Scientist: The site on this virulence factor domain-containing protein from Chloroflexota mixes oily, polar and charged groups. How does a binder cover such a surface and still make up for the water it displaces? We have a 75-residue minibinder to work with.

Target: MTINIRIMYWKEIPLQVEGVEGSNRNSFTLDSRFQEAADAIAMFDGSYGSDAYLDGFQWKEHGTFEGDLDTVVNLKLKEINERMPENFVSILRDLIKKNKRNPSPGSIDYLWNENG

Starting binder: MSEKVERLFRKFVEALERIDAIPDSEEFIEFFENLKENGYSDEEAIKIILEYLKNYVKKDFDFLLRKGLSFILSQ

Predicted structure:
Amino acid sequence: MTINIRIMYWKEIPLQVEGVEGSNRNSFTLDSRFQEAADAIAMFDGSYGSDAYLDGFQWKEHGTFEGDLDTVVNLKLKEINERMPENFVSILRDLIKKNKRNPSPGSIDYLWNENG
Amino acid sequence: MSEKVERLFRKFVEALERIDAIPDSEEFIEFFENLKENGYSDEEAIKIILEYLKNYVKKDFDFLLRKGLSFILSQ
Repeated sequence: MTINIRIMYWKEIPLQVEGVEGSNRNSFTLDSRFQEAADAIAMFDGSYGSDAYLDGFQWKEHGTFEGDLDTVVNLKLKEINERMPENFVSILRDLIKKNKRNPSPGSIDYLWNENG
Repeated sequence: MSEKVERLFRKFVEALERIDAIPDSEEFIEFFENLKENGYSDEEAIKIILEYLKNYVKKDFDFLLRKGLSFILSQ
């Protein structure tokens, strides 16, 4: 069956993966390091003390995949969890310092997604 | 101070609606206003609504409830 995948982000940092098949939905949270990263970046960029923190949470459509709902979702979780560089927070801080950050969902997906 | 908390609470429940965690953010804004009219402080009202939301919202959104409310109450 066709599974639609959407990813929950805080700004550009992925937090959750959801698979949708008709009325069936199944979602899972990525490794804790992703939420920890969002908190660290929010403190670093000043969002934590403002409305921008709450405004940063949003879903983004990722794509459609063929397979079993749970299998497809868990494969995507594994992909993001394993492929996102251990130093991605440092990469983000550097982009912010250089004024090259794009805070939109998907903007750093190239770090984990081969065909982004 | 109270105005900042009310604004952040509205933003919080609107974010929950935007991400499909709740069906109607205005219902919770009205709930908050009603509690305040009945003498509850901002903190008391938010804690009451948090307990209600924990029973309403699926575990997939529990992290957002915890982080968002901690952020609001720390202001």

Colleague: Every structure and outcome here is computed, and none is measured. The starting binder, our first incumbent, has no reliable predicted pose.

Scientist: If p.Arg18Phe + p.Phe71Met goes into the binder, is the complex more or less stable?

Colleague: Less stable, by prediction. The replacements sit in helices 1 and 4, but neither design docks convincingly, so contacts cannot say why. The incumbent stays.

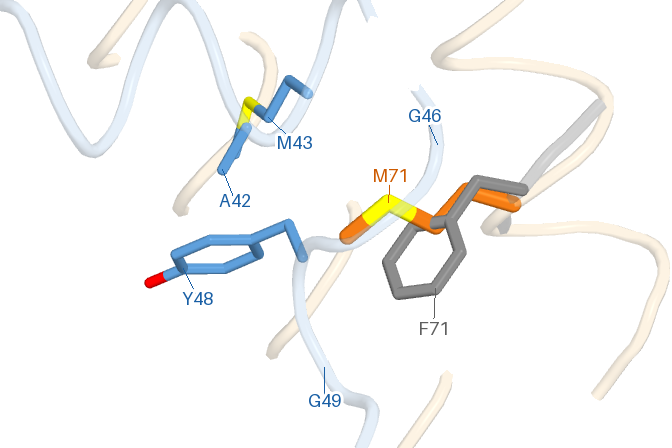
The p.Phe71Met site near target Met43, Tyr48 and Gly49, with the old binder laid onto the new pose (old side chain gray, new orange, target residues blue). Each close-up shows one of several predicted models, with close polar atoms joined by dashes; the text counts only contacts that most of the models share.

Scientist: Is p.Asp20Glu + p.Asp60Leu likely to harm binding?

Colleague: No, it is likely neutral. Lengthening a loop acid and making a helix 4 acid hydrophobic leaves the pose uncertain. Neither is kept.

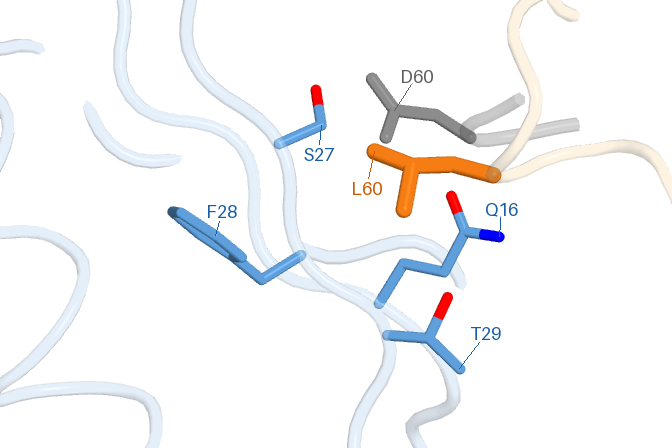
The p.Asp60Leu site with target Gln16, Ser27 and Thr29.

Scientist: Which binds more tightly, the p.Met1Ser + p.Phe61Lys candidate or the incumbent?

Colleague: The candidate, by a large predicted margin, and it takes over. A credible pose emerges, with Lys61 in helix 4 lying against target Met8 and Gln16 and hydrogen bonding to the latter. Lysine offers both a greasy stem and a polar tip. Ser1 makes no lasting contact, so Lys61 is the likelier contributor, though the two are not separated.

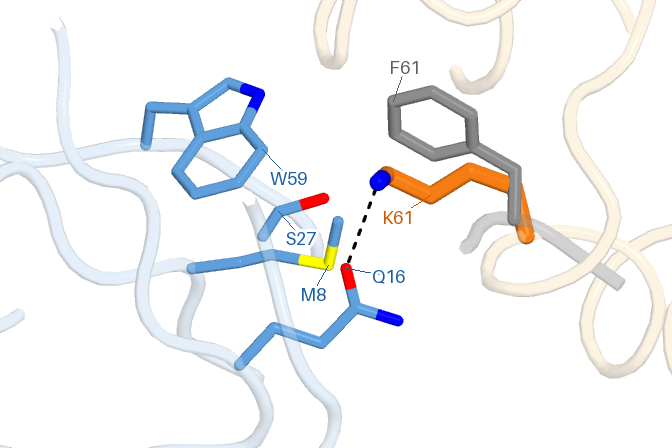
The p.Phe61Lys site with target Met8, Gln16, Ser27 and Trp59.

Scientist: What's the likely effect of p.Phe71Met alone?

Colleague: A predicted gain in binding, so it is carried forward. In helix 4, Phe71 rests on target Tyr48, Gly49 and Tyr53. Met71 gives up Tyr48 but adds target Ser50 and Leu54, perhaps because a flexible chain follows this surface better than a ring.

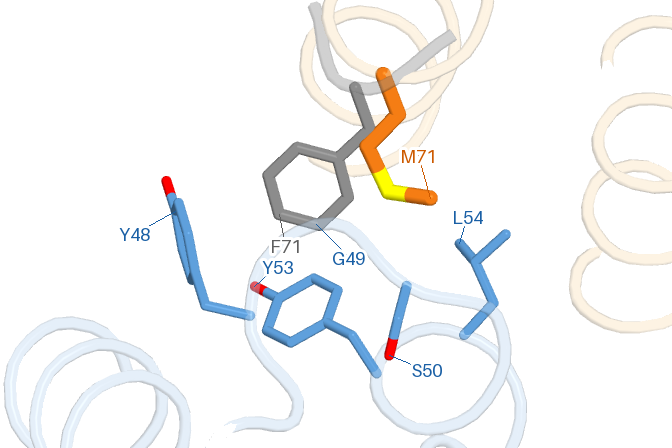
The p.Phe71Met site with target Tyr48, Gly49, Ser50, Tyr53 and Leu54.

Scientist: Can p.Lys67Tyr out-bind the incumbent?

Colleague: No, it is predicted to fall short. Lys67, in helix 4, touches target Gln35 and Tyr53 and forms a salt bridge with target Asp39. Tyrosine finds new packing and a hydrogen bond to the target's Gly49 backbone, but that apparently cannot repay the lost bridge and the contacts that binder Arg18 also sheds.

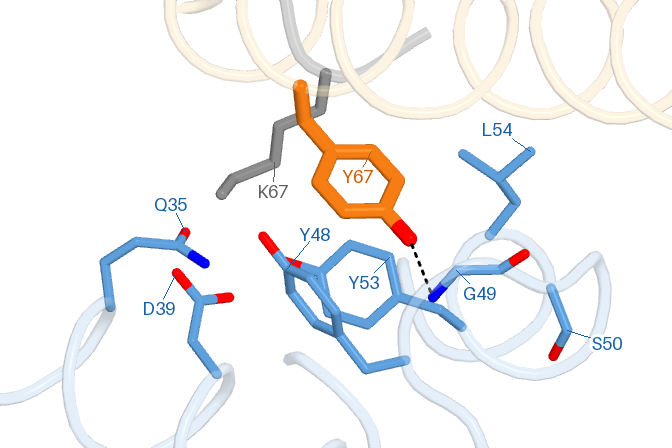
The p.Lys67Tyr site with target Gln35, Asp39, Gly49 and Tyr53.

Scientist: Consider p.Arg18Lys. Does it raise, lower or preserve binding?

Colleague: It lowers predicted binding. From helix 1, Arg18 hydrogen bonds to the backbone of target Leu54, Asp55 and Phe57. Lysine keeps the charge but loses the Leu54 bond and the packing against Asp55. Arginine's broad guanidinium group probably spans more backbone oxygens than a single amine can.

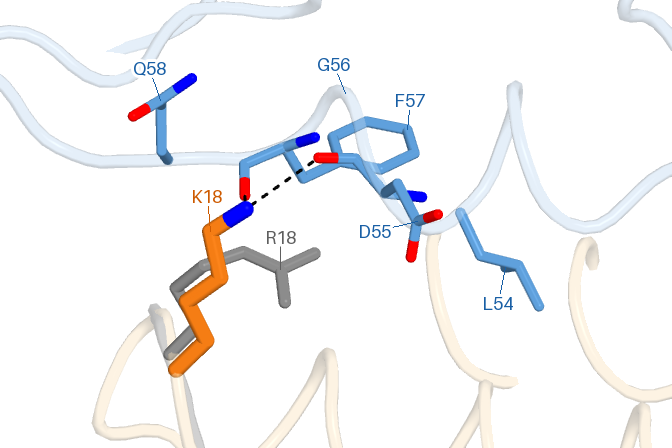
The p.Arg18Lys site with target Leu54, Asp55, Phe57 and Gln58.

Scientist: With p.Lys58Ile + p.Leu64Phe, is the complex more or less stable?

Colleague: Much less stable in the prediction. Loop position 58 makes no persistent contact either way, and position 64 in helix 4 still meets target Phe57. However, binder Lys61 loses its contact with target Met8 and its bond to Gln16. The larger ring may shift the helix, but either replacement could be responsible.

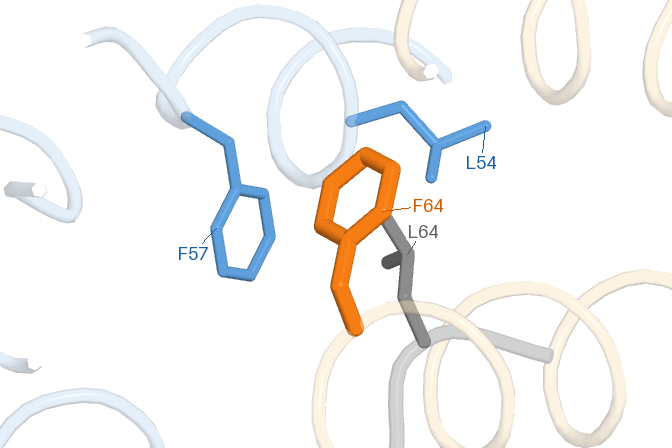
The p.Leu64Phe site with target Leu54 and Phe57.

Scientist: Is p.Arg7Asn likely to be harmful?

Colleague: No, likely neutral, and the incumbent stays. Arg7 in helix 1 forms a salt bridge with target Asp51, which asparagine only grazes. Perhaps that bridge is scarcely better than leaving both charges in water.

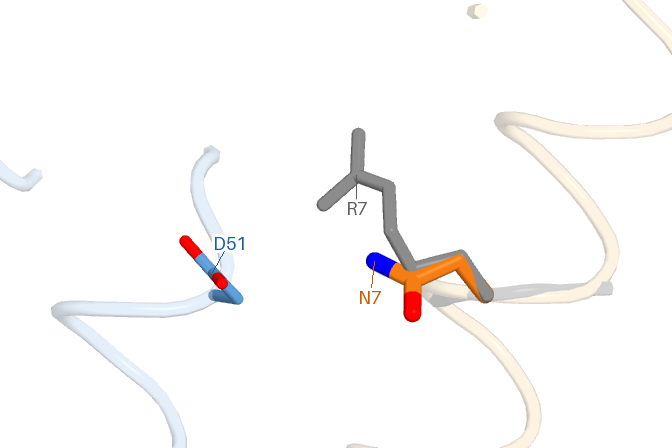
The p.Arg7Asn site with target Asp51.

Scientist: Compare p.Arg18Phe + p.Lys67Glu with the incumbent. Which binds more tightly?

Colleague: The incumbent, by far, in the prediction, and the candidate has no dependable pose. Phenylalanine cannot supply Arg18's hydrogen bonds, and glutamate would put a negative charge near target Asp39. Both are plausible causes.

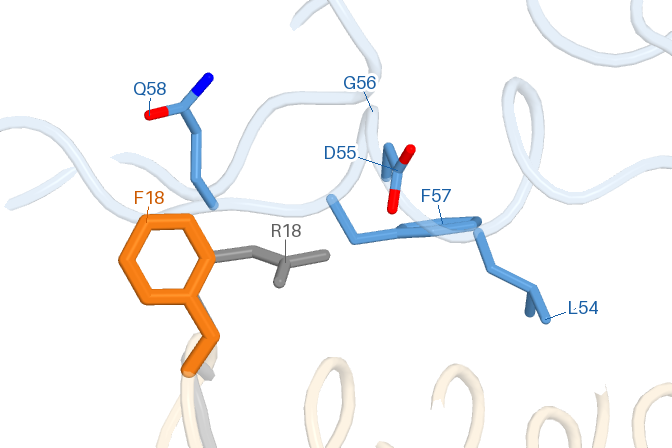
The p.Arg18Phe site with target Leu54, Asp55 and Phe57, the variant laid onto the earlier design's pose.

Scientist: What should we expect from p.Leu64Ile + p.Lys67Phe?

Colleague: Likely a loss in binding. Ile64 still touches target Phe57, while Phe67 lies on target Tyr48 and Tyr53 without the Asp39 bridge. Binder Arg18 loses contacts too. This echoes the tyrosine candidate, though isoleucine's share is unknown.

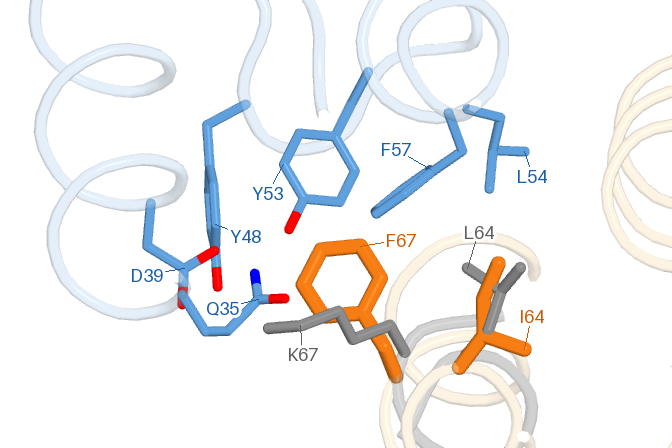
The p.Leu64Ile + p.Lys67Phe sites with target Asp39, Tyr48, Tyr53 and Phe57.

Scientist: Can p.Leu8Arg + p.Arg18Glu beat the incumbent?

Colleague: No, it is predicted to fall far short, with no trustworthy pose. Leu8 in helix 1 lies against target Asp51, so arginine might seem suitable there. But glutamate at 18 would offer an acid to backbone oxygens that need donors. That is a likely problem, although the pair cannot be disentangled.

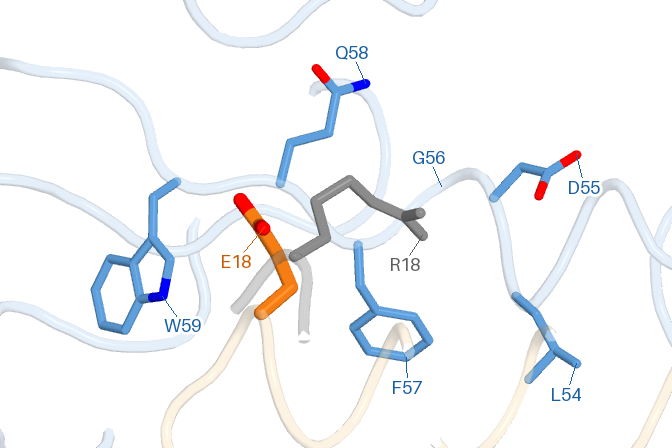
The p.Arg18Glu site with target Leu54, Asp55 and Phe57.

Scientist: Does p.Phe63Tyr raise, lower or preserve binding?

Colleague: It is expected to lower it. Phe63 in helix 4 touches target Gln35 and Phe57, whereas tyrosine keeps only Gln35. Binder Arg18 also leaves target Gln58. The added hydroxyl may be hard to accommodate without moving the ring.

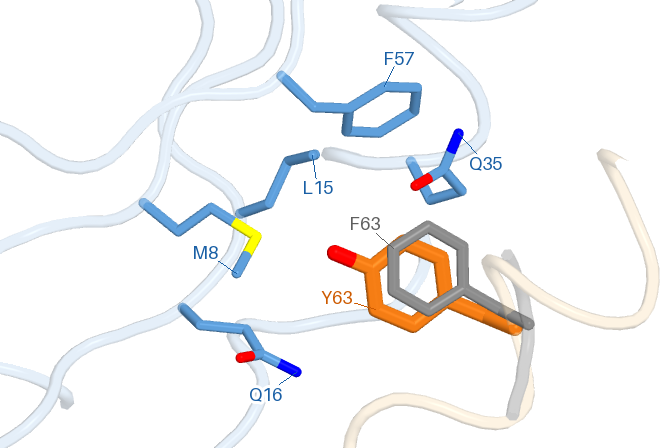
The p.Phe63Tyr site with target Gln35 and Phe57.

Scientist: Would p.Lys61Phe + p.Met71Tyr make the complex more or less stable?

Colleague: Far less stable, as modelled. Phe61 touches target Trp59 but abandons Met8 and Gln16. Tyr71 bonds to the target's Ser50 backbone but leaves Tyr53 and Leu54. Flexible chains seem to suit these positions, though the loss cannot be divided between them.

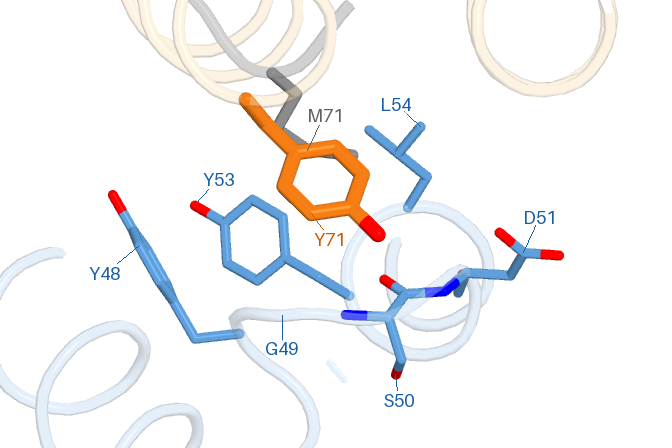
The p.Met71Tyr site with target Gly49, Ser50, Tyr53 and Leu54.

Scientist: Is p.Phe12Leu likely to hurt binding?

Colleague: No, it is likely beneficial, and it becomes the incumbent. Both side chains reach from helix 1 to target Leu54, and binder Lys61 gains a hydrogen bond to target Ser27. That bond also appears in losing candidates, so it is an incomplete explanation. The smaller leucine may let the helices settle better.

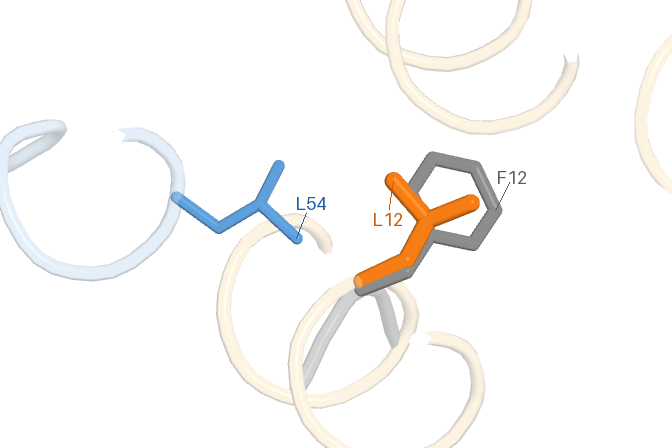
The p.Phe12Leu site with target Leu54.

Scientist: Which binds more tightly, p.Ile19Val + p.Asn38Lys or the incumbent?

Colleague: Neither; they look equivalent in the prediction, so the incumbent stays. In helix 1, Val19 preserves isoleucine's packing on target Met8 and Phe57 and its backbone hydrogen bond to target Trp59. Position 38, in helix 2, has no regular target contact.

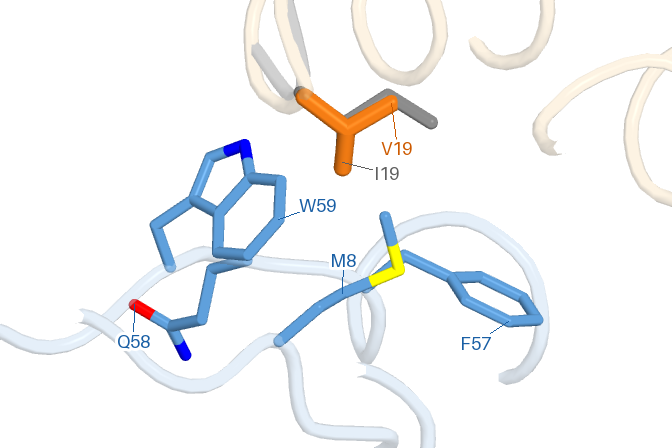
The p.Ile19Val site with target Met8, Phe57 and Trp59.

Scientist: What's the likely effect of p.Ala15Phe?

Colleague: A large predicted loss. Ala15 in helix 1 just brushes target Leu54, and phenylalanine contacts both Leu54 and Phe57. Yet binder Lys11 loses Leu54, binder Arg7 yields target Asp51 to Lys11, and binder Asp60 nears the like-charged target Glu18. The ring probably acts as a wedge.

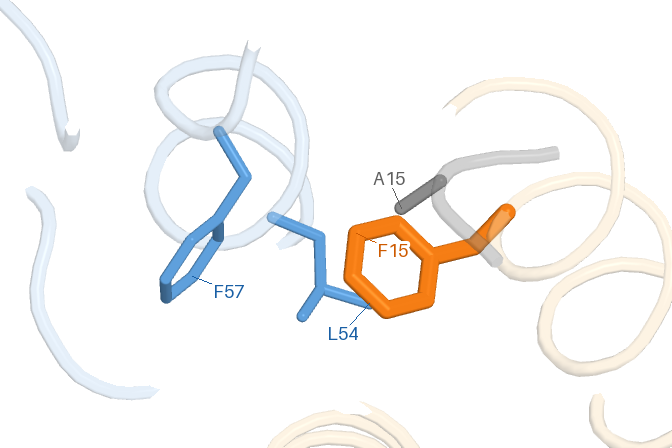
The p.Ala15Phe site with target Leu54 and Phe57.

Scientist: Can p.Arg10Lys out-bind the incumbent?

Colleague: No, the prediction is a tie, and it is not kept. This helix 1 position has no sustained target contact with either side chain, and the charge is unchanged.

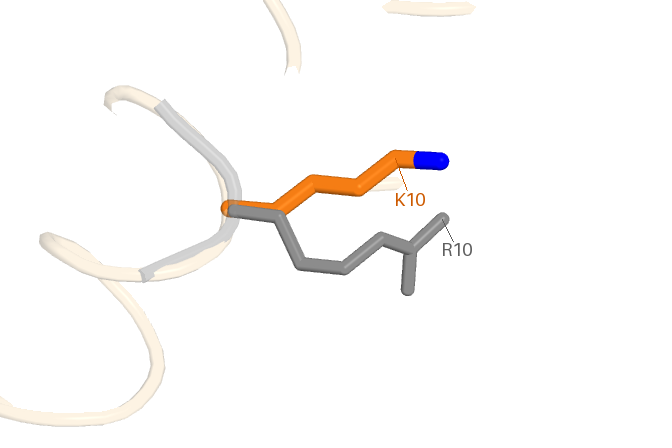
The p.Arg10Lys site, with no target residue close enough to be drawn.

Scientist: Which design comes out best overall?

Colleague: The one carrying p.Met1Ser + p.Phe12Leu + p.Phe61Lys + p.Phe71Met. Its predicted binding is far better than the start's, and its interface is confidently modelled.

Final binder: SSEKVERLFRKLVEALERIDAIPDSEEFIEFFENLKENGYSDEEAIKIILEYLKNYVKKDKDFLLRKGLSMILSQ

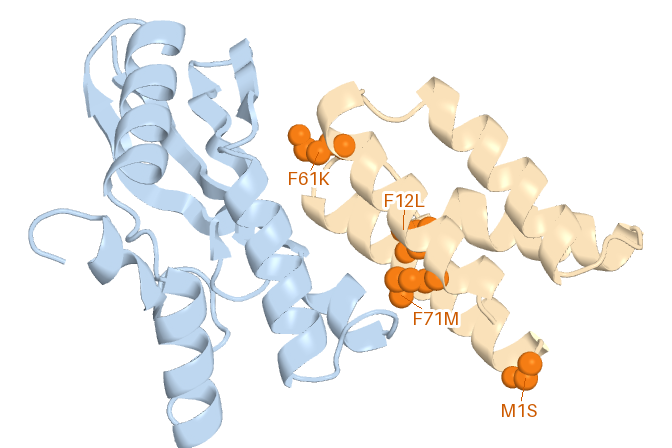
The whole final complex, with the target pale blue, the binder pale orange and side chains that differ from the start as orange spheres.

Scientist: So what does this target want from a binder?

Colleague: The predictions favor helices 1 and 4 covering target Tyr53, Leu54 and Phe57 with well-fitted hydrophobic side chains: leucine at 12, flexible methionine at 71, phenylalanine at 63 and a small residue at 15. Leu64 and Ile19 complete the packing, and valine seems tolerated at 19.

They also favor Arg18 for the target's backbone oxygens, Lys67 for target Asp39, and Lys61 for target Met8, Gln16 and Ser27. Binder Lys11 and Asp20 pair with target Asp55 and Arg6, but their worth is untested, while Arg7's bridge looks dispensable.

The predictions argue against replacing Arg18, even with lysine, adding a hydroxyl at 63, or putting rings at 15, 67 or 71. Here, extra bulk tends to gain local contacts at the expense of others across the interface.